Binder design against an NR LBD domain-containing protein

The target is an NR LBD domain-containing protein from Strongyloidea.

Target sequence: MLYPLNFTSIRHVLEDPSVLDGKRTEMRYDSFREVEPSELQAIAHRNLISAIDWVDHLFDIMDIQNLDDKIATVKHCFAPLMVFCFSVITAKNTNKHDIVTLCNYGYVRRDCDVRWNEPYHFGNRLAERALDELISPFRRMNIKEEEAALMKAIIIANPCKLSGLPT

Starting minibinder sequence: KKKSFKEILKEMFKVILKHFPDFDGEGIEDLIETAVNILSDEDESEEEKEEKREQYLKLFKTIVDIAEELDDDFFGIDFKDD

In silico complex, binder last:
């Protein structure tokens, strides 16, 4: 059983970004080793810090100061932003068709859900889907930094949970 | 002549405001159209732009679908402070 990492609340971080001093370690995608399931919490936590900083910066650019709106945006966009970032960076930084690179020098394998024998971690063939349905297309289109920036903006702007799409 | 990331975000935000408070699938399609127009070279045909719009929309739906299958408890991230 995994224990939750201690995390300063999203509100607290937005009110005083210095509470995360020393926690904004470099996000490294040069994948040297296979990730263990117990590391996924820390990886997600580092991505959450990045998402908080990104939303805070975006709202400053747009001159929006409402704290509750920032919190809601972070909560809504965190997971899709993380999935997007893994996929884009994997597509740009490796030619391997069987790994997804994460931000801690590590990677997960296409078949990690089978190998880990745990239903919660990249279960339901999510690594395989990311490789086939996101990373492969990103490679074929040779996704550029400008395109990636725009996709991030769309992800963050989507407060409706894509309710207008077929669901 | 490239726009800065800040300028790009401001243009995208104008689209968000246009659709507020009823942001939905039309809003997403409008954002995607805006993104394609920002990125387009003068040489791109309307057919090439349409292919990009369809491609981005499909990728967007896939990102959201995959993200919805991730379990928040799986990450152990506490959102109690709302």
């Amino acid at each position: 059983m995994l224990y939750p990492l201690n995390f300063t609340s999203i509100r607290h971080v937005l009110e005083d970004p210095s509470v995360l001093d020393g926690k904004r370690t470099e996000m490294r995608y040069d994948s040297f080793r296979e990730v263990e399931p117990s590391e996924l919490q820390a990886i997600a936590h580092r991505n959450l810090i990045s998402a908080i900083d990104w939303v805070d910066h975006l709202f400053d650019i747009m001159d929006i100061q409402n704290l509750d709106d920032k919190i809601a945006t972070v909560k809504h966009c965190f997971a899709p932003l993380m999935v997007f970032c893994f996929s884009v960076i994997t597509a740009k930084n490796t030619n391997k068709h069987d790994i997804v690179t994460l931000c801690n020098y590590g990677y997960v394998r296409r078949d990690c859900d089978v190998r880990w024998n745990e239903p919660y971690h990249f279960g339901n063939r999510l690594a395989e889907r990311a490789l086939d349905e996101l990373i492969s297309p990103f490679r074929r289109m040779n996704i550029k930094e400008e395109e990636a920036a725009l996709m991030k903006a769309i992800i963050i702007a989507n407060p409706c949970k894509l309710s207008g799409l077929p669901t | 002549k490239k726009k800065s990331f800040k300028e790009i975000l401001k243009e995208m935000f104008k689209v968000i405001l246009k659709h507020f408070p009823d942001f939905d699938g039309e809003g997403i399609e409008d954002l995607i159209e805006t993104a394609v127009n920002i990125l387009s070279d003068e040489d791109e045909s309307e057919e090439e732009k349409e292919e990009k719009r369809e491609q981005y929309l499909k990728l967007f739906k896939t990102i959201v679908d995959i993200a919805e299958e991730l379990d928040d408890d799986f990450f152990g991230i506490d959102f109690k402070d709302d």

All structures and outcomes here are a model's predictions, plausible but untested by experiment.

Step 1. The binder edits are F13→Y/D65→S. F13, in helix 1, lies against target M62 and I64, while D65, in helix 3, forms a salt bridge with target R129. The modelled interaction is about the same, and the starting design remains the baseline. Y13 gives up target I64 but hydrogen-bonds to the M62 backbone, and S65 hydrogen-bonds to R129, so the new bonds may offset the losses.

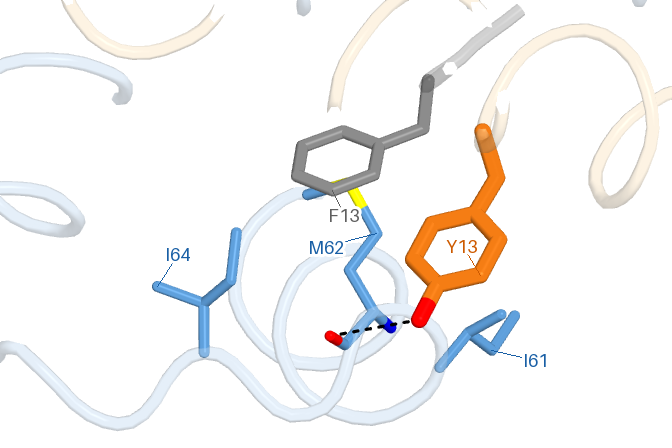
F13→Y, with the old side chain in gray, the new one in orange and target I61, M62 and I64 in blue. Throughout, dashed lines are the polar contacts of just the one model drawn; only those that persist from model to model count as bonds in the text.

Step 2. L59→M/F60→I/I66→V alters helix 3. L59 meets target P137, F138 and M141; F60 meets I154, I155, N158 and L162; I66 meets V83, R129 and L134. The set is computed to be neutral and is not kept. M59 adds target L134 and M151, while the smaller I60 trades I155 and N158 for M151, and V66 loses V83. This nonpolar surface seems to accept several hydrophobic shapes.

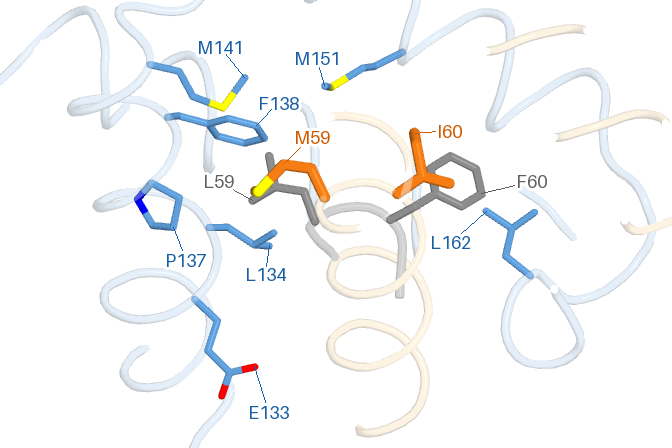
L59→M/F60→I among target L134, P137, F138, M141, M151 and L162.

Step 3. Y56→A/F79→W replaces a helix 3 tyrosine that touches target M141 and hydrogen-bonds to E147, and a phenylalanine in the C-terminal loop that meets target I10, L48 and K75. Little change is predicted, so the baseline stands. A56 loses the tyrosine's contacts, while W79 adds target F78 and a backbone hydrogen bond to K75. Either the effects cancel or both are small.

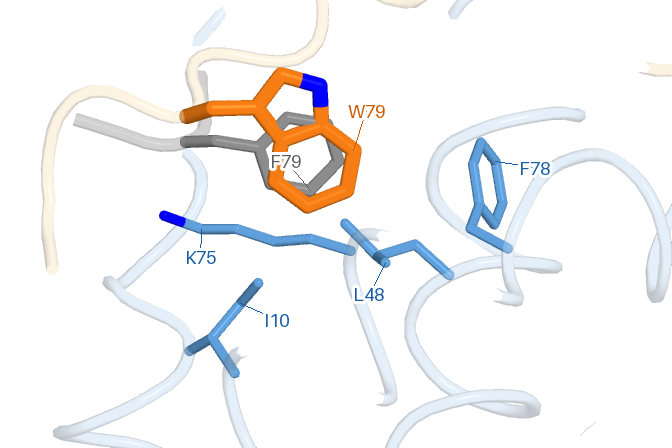
F79→W with target I10, L48, K75 and F78.

Step 4. Next comes L59→F/E69→R/L70→F. L59 sits on target P137, F138 and M141. E69 and the adjoining loop residue L70 touch target L126, and E69 pairs with R129. The edits are expected neither to help nor to hurt, and are dropped. F59 keeps the same partners and F70 gains target V83 and F122, but R69 brings a positive charge near target R129. Repulsion may cancel the extra packing.

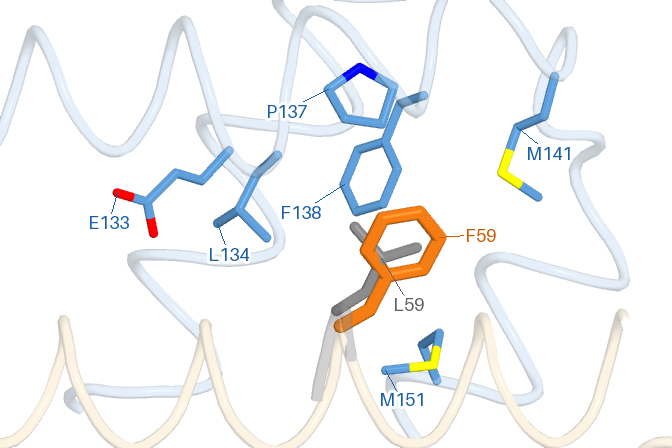
L59→F beside target P137, F138 and M141.

Step 5. In K6→E/L31→F/F74→Y, K6 of helix 1 touches target I61, L31 of helix 2 touches I154, and loop residue F74 touches Y120, H121 and F122. Predicted binding holds level, leaving the baseline in place. F31 adds target A153, E6 has no lasting partner, and Y74 only grazes target Y120. The lost contacts may be dispensable, or F31 may compensate.

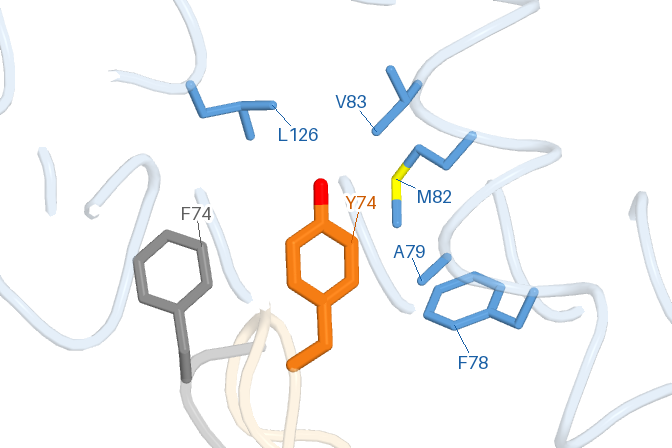
F74→Y near target F78, A79, M82, V83 and L126, with the old binder laid onto the new pose.

Step 6. I66→A/A67→I/I77→K changes helix 3 and the loop beyond. I66 rests on target V83, R129 and L134, A67 on A79 and P80, and I77 on A44 and F78. The modelled interaction gets much weaker, and the edits are discarded. The binder shifts, losing the salt bridge from D65 to target R129. A66 makes only a backbone hydrogen bond to R129, I67 meets target P80 and V83, and K77 finds no stable partner. Lost hydrophobic contact at 66 and 77, or crowding at 67, could be responsible.

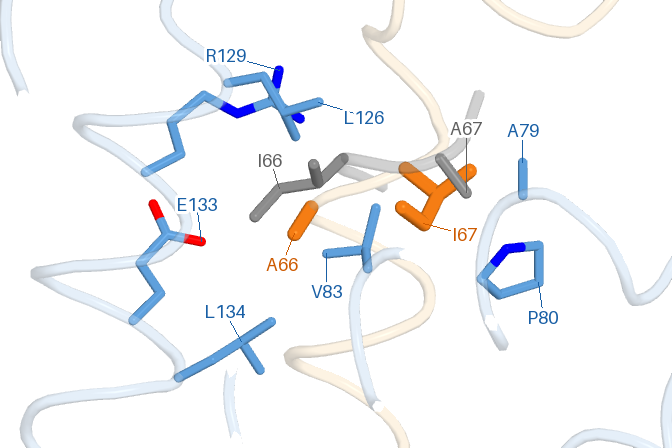
I66→A/A67→I with target A79, P80, V83, R129 and L134.

Step 7. L9→R/F23→N/A67→D makes nonpolar positions polar. L9 in helix 1 contacts target L58 and A153, F23 in the following loop contacts P159, and A67 contacts A79 and P80. The computed effect is negligible, so the baseline stays. R9 only brushes target H57 and I61, D67 retains P80, and N23 adds N158 and a hydrogen bond to the A157 backbone. That bond may make up for reduced packing.

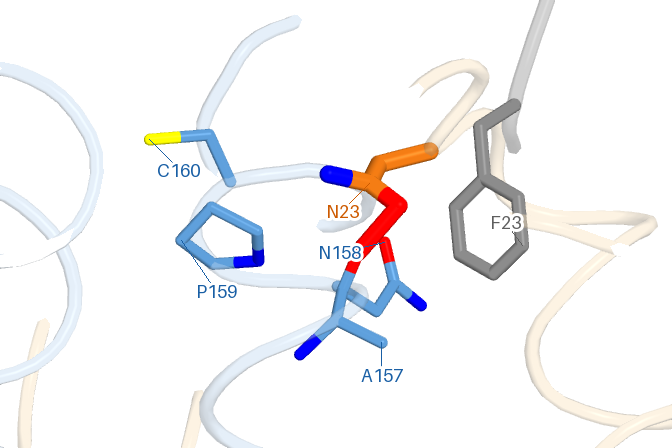
F23→N beside target A157, N158, P159 and C160.

Step 8. I16→L/I32→Y replaces an isoleucine in helix 1 that lies on target A157 and another in helix 2 that skims I154. The pair is expected to hurt and is not kept. Neither new residue holds a target contact, and binder I8 and I28 lose target L150 and N158, respectively. The new shapes may disturb how these helices sit, though neither edit can be blamed alone.

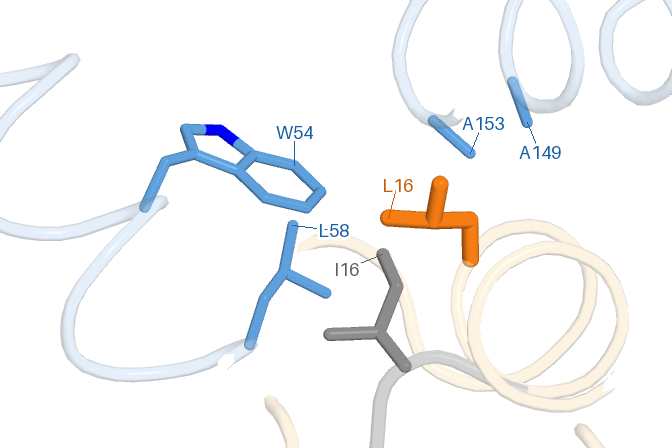
I16→L with target W54, L58, A149 and A153, the old binder laid onto the new pose.

Step 9. K2→R/I16→V alters the N-terminal lysine, salt-bridged to target E146, and the isoleucine on target A157. The modelled interaction hardly moves, and the baseline is retained. R2 loses the bridge, while V16 keeps A157. Valine branches at the beta carbon like isoleucine, which may explain why it preserves a contact that leucine does not.

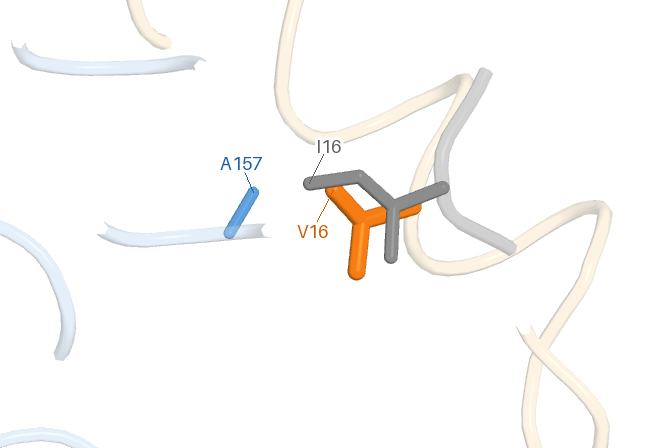
I16→V next to target A157.

Step 10. G25→R/E68→D concerns a helix 2 glycine without a regular target partner and a helix 3 glutamate that just reaches target K161. The result is computed to be neutral, and neither edit carries forward. R25 stays unengaged, while D68 forms a salt bridge with K161. Any gain may be offset as binder I28 and L31 lose target N158 and I154.

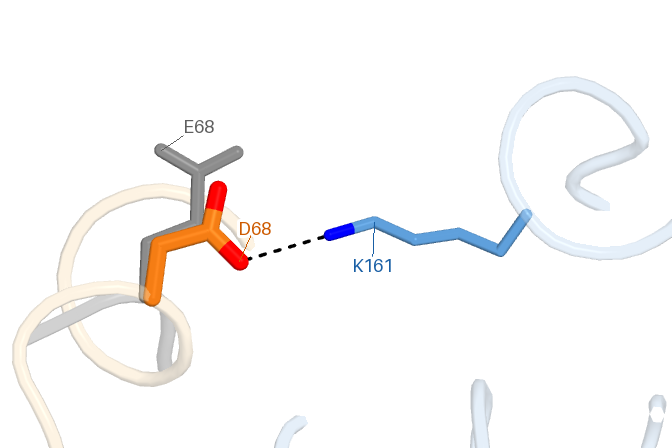
E68→D next to target K161.

Step 11. In L17→K/L70→F, L17 of helix 1 has no persistent target contact, and L70 touches target L126. The modelled interaction gets stronger, making this the baseline. K17 reaches target I64, presumably through its hydrocarbon stem, and the larger F70 spans target V83, F122 and L126. F70 makes the same contacts in step 4, so either the other edits there mask its benefit or K17 supplies the gain here.

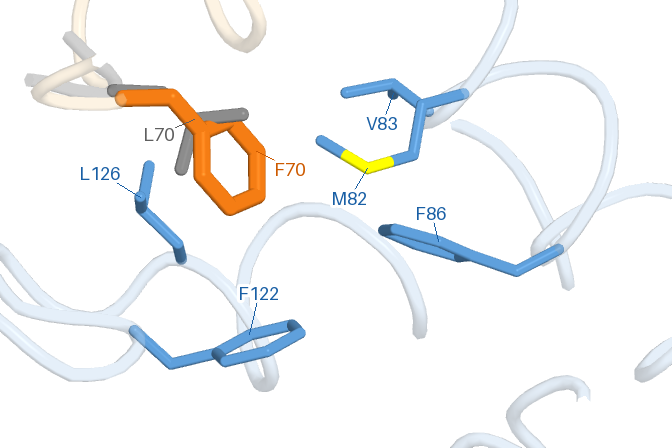
L70→F among target M82, V83, F86, F122 and L126.

Step 12. The edits are T62→I/A67→G/D73→Q. In helix 3, T62 meets target E133 and L134, and A67 meets A79 and P80; loop residue D73 has no settled partner. The combination is computed to be favorable and becomes the baseline. I62 keeps the threonine's partners, G67 makes only faint contact with the alanine's, and Q73 grazes target P119. Isoleucine may suit target L134 better and glycine may ease the fit, but their contributions are not separated.

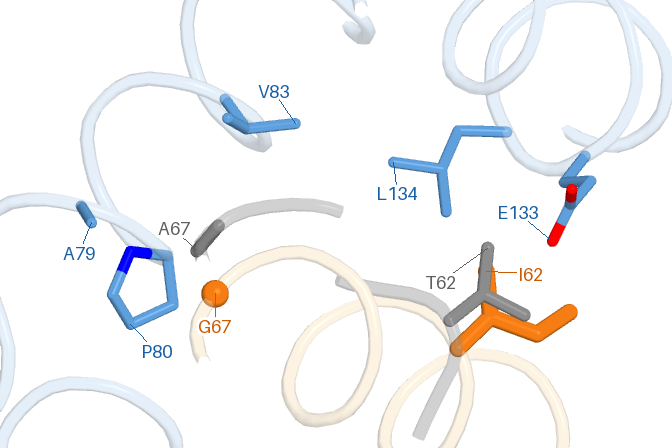
T62→I/A67→G with target A79, P80, V83, E133 and L134.

Step 13. E69→M/F74→N removes a salt bridge to target R129 and a ring that now rests on target L126. This is expected to hurt considerably, so the baseline holds. M69 lies against R129 without pairing with its charge, and N74 only skims target K75 and F78. Binder K61 and V64 also lose target L162 and K161. Giving up the bridge and the ring together may loosen this end of helix 3.

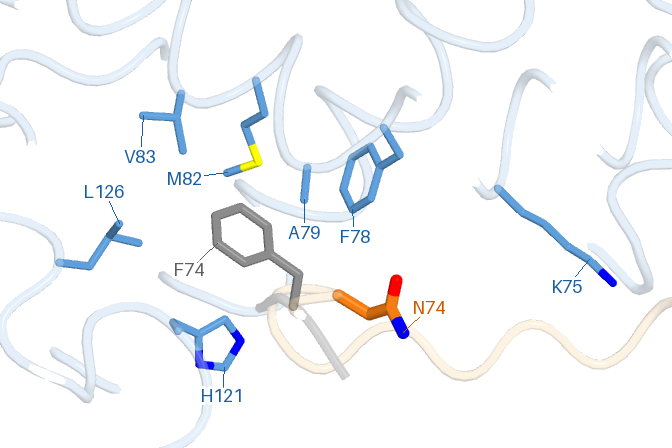
F74→N near target K75, F78, A79, M82 and L126.

Step 14. In F20→W/V64→I/F74→N, loop residue F20 contacts target F59, I64 and D69, V64 of helix 3 contacts target K161, L162 and L165, and F74 contacts target L126. The set is computed to be unfavorable and is dropped. W20 keeps the same partners, binder I64 trades target K161 and L165 for P80, and N74 disengages. Added bulk at 64 and the missing ring at 74 are both plausible causes.

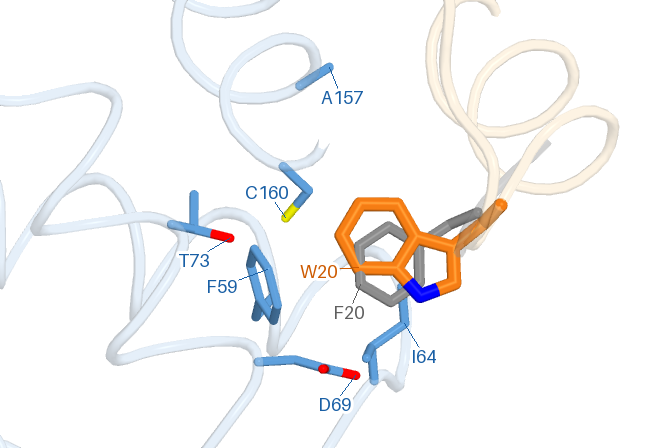
F20→W among target F59, I64, D69, T73, A157 and C160.

Step 15. F23→M/L31→A/E69→M replaces the ring on target A157 and P159, the leucine on target I154, and the glutamate paired with target R129. Together the edits are expected to help, and they join the baseline. M23 and A31 preserve those contacts, M69 lies along target N124 and R129, and binder L9, I16 and P21 gain target A149, A153 and D69, respectively. Slimmer side chains at 23 and 31 may let helix 1 settle differently. M69 appears here too, so it is unlikely to explain step 13 alone.

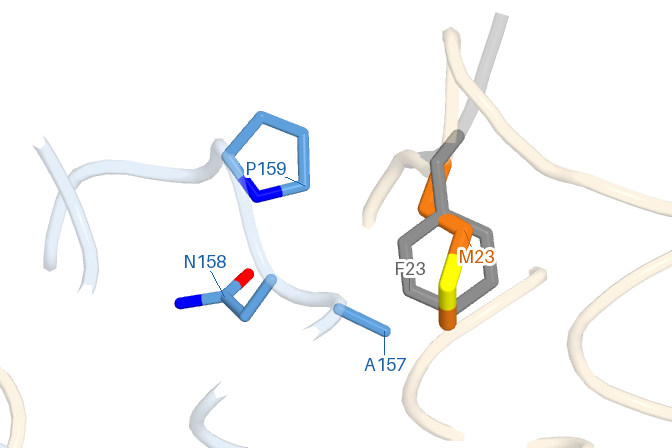
F23→M beside target A157, N158 and P159.

Step 16. F20→W/D24→N/F74→N is confined to loops. F20 now meets target F59, I64 and A157, D24 brushes C160, and F74 sits among F78, A79, M82 and L126. Predicted binding is essentially unchanged, and the edits are set aside. W20 loses target A157, N24 still brushes C160, and N74 makes only glancing contacts, while binder F70 gains target G123 and N124. Any cost of F74→N seems to depend on context, which the contacts do not clearly explain.

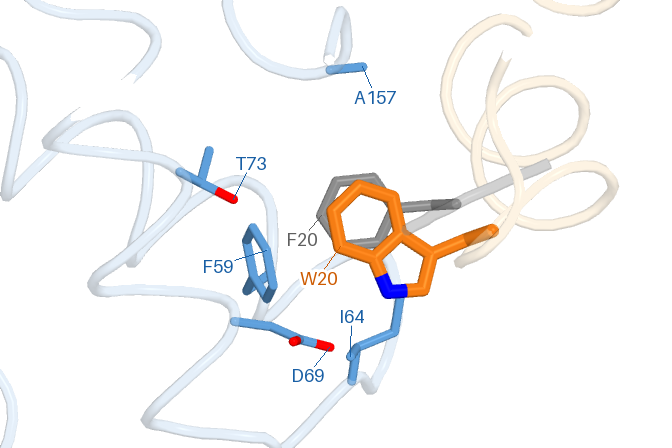
F20→W with target F59, I64, D69, T73 and A157.

Step 17. L9→I/E29→D makes conservative swaps in helices 1 and 2, where L9 touches target A149 and E29 touches target P166. The modelled interaction stays about as strong, and the baseline remains. Both new residues keep those partners, probably because their chemistry changes so little.

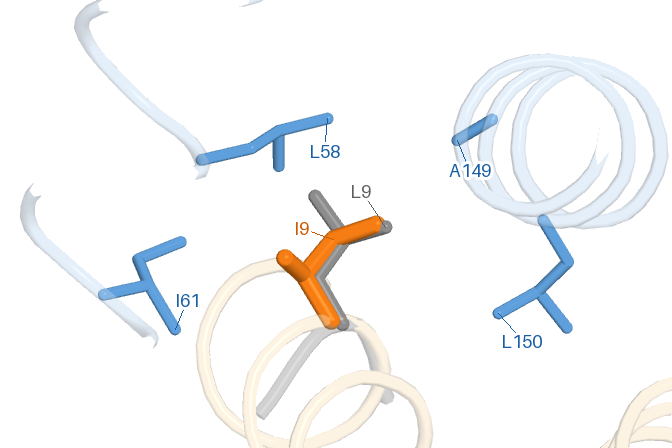
L9→I near target L58, I61, A149 and L150.

The best design is the baseline from step 15, carrying L17→K/F23→M/L31→A/T62→I/A67→G/E69→M/L70→F/D73→Q. Its modelled interaction is far stronger than the starting design's, and its interface is predicted with confidence.

Final sequence: KKKSFKEILKEMFKVIKKHFPDMDGEGIEDAIETAVNILSDEDESEEEKEEKREQYLKLFKIIVDIGEMFDDQFFGIDFKDD

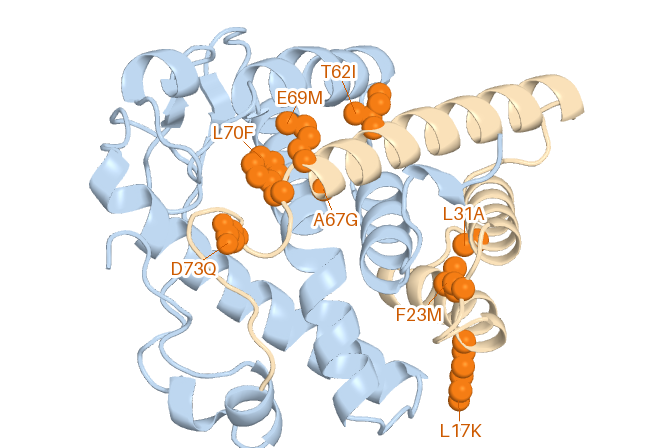
The final complex, with the target in pale blue, the binder in pale orange and side chains that differ from the start as orange spheres.

The predictions favor a broad hydrophobic face against this target. In binder helix 3, L59, F60, I62, I63 and I66 cover target P80, V83, F84, L134, F138, M141, I154 and I155. In helix 1, F5, M12, F13 and I16 cover target L58, M62 and the stretch from A149 to A157. In the C-terminal loop, F70, F74, F75, I77 and F79 supply large nonpolar side chains for target A44, L48, F78, M82 and L126. Several of these positions are never edited, so their importance is inferred from contacts alone.

The favored combinations are lysine at binder position 17 with phenylalanine at 70; isoleucine at 62 with glycine at 67 and glutamine at 73; and methionines at 23 and 69 with alanine at 31. Individual salt bridges appear replaceable, and position 59 accepts several large hydrophobic residues. The predictions argue against stripping hydrophobic bulk from 66 and 77 while enlarging 67, and against leucine at 16 with tyrosine at 32. Valine at 64 and an aromatic ring at 74 are the safer choices, although losing that ring is tolerated in one setting. Each preference rests on edits made in groups.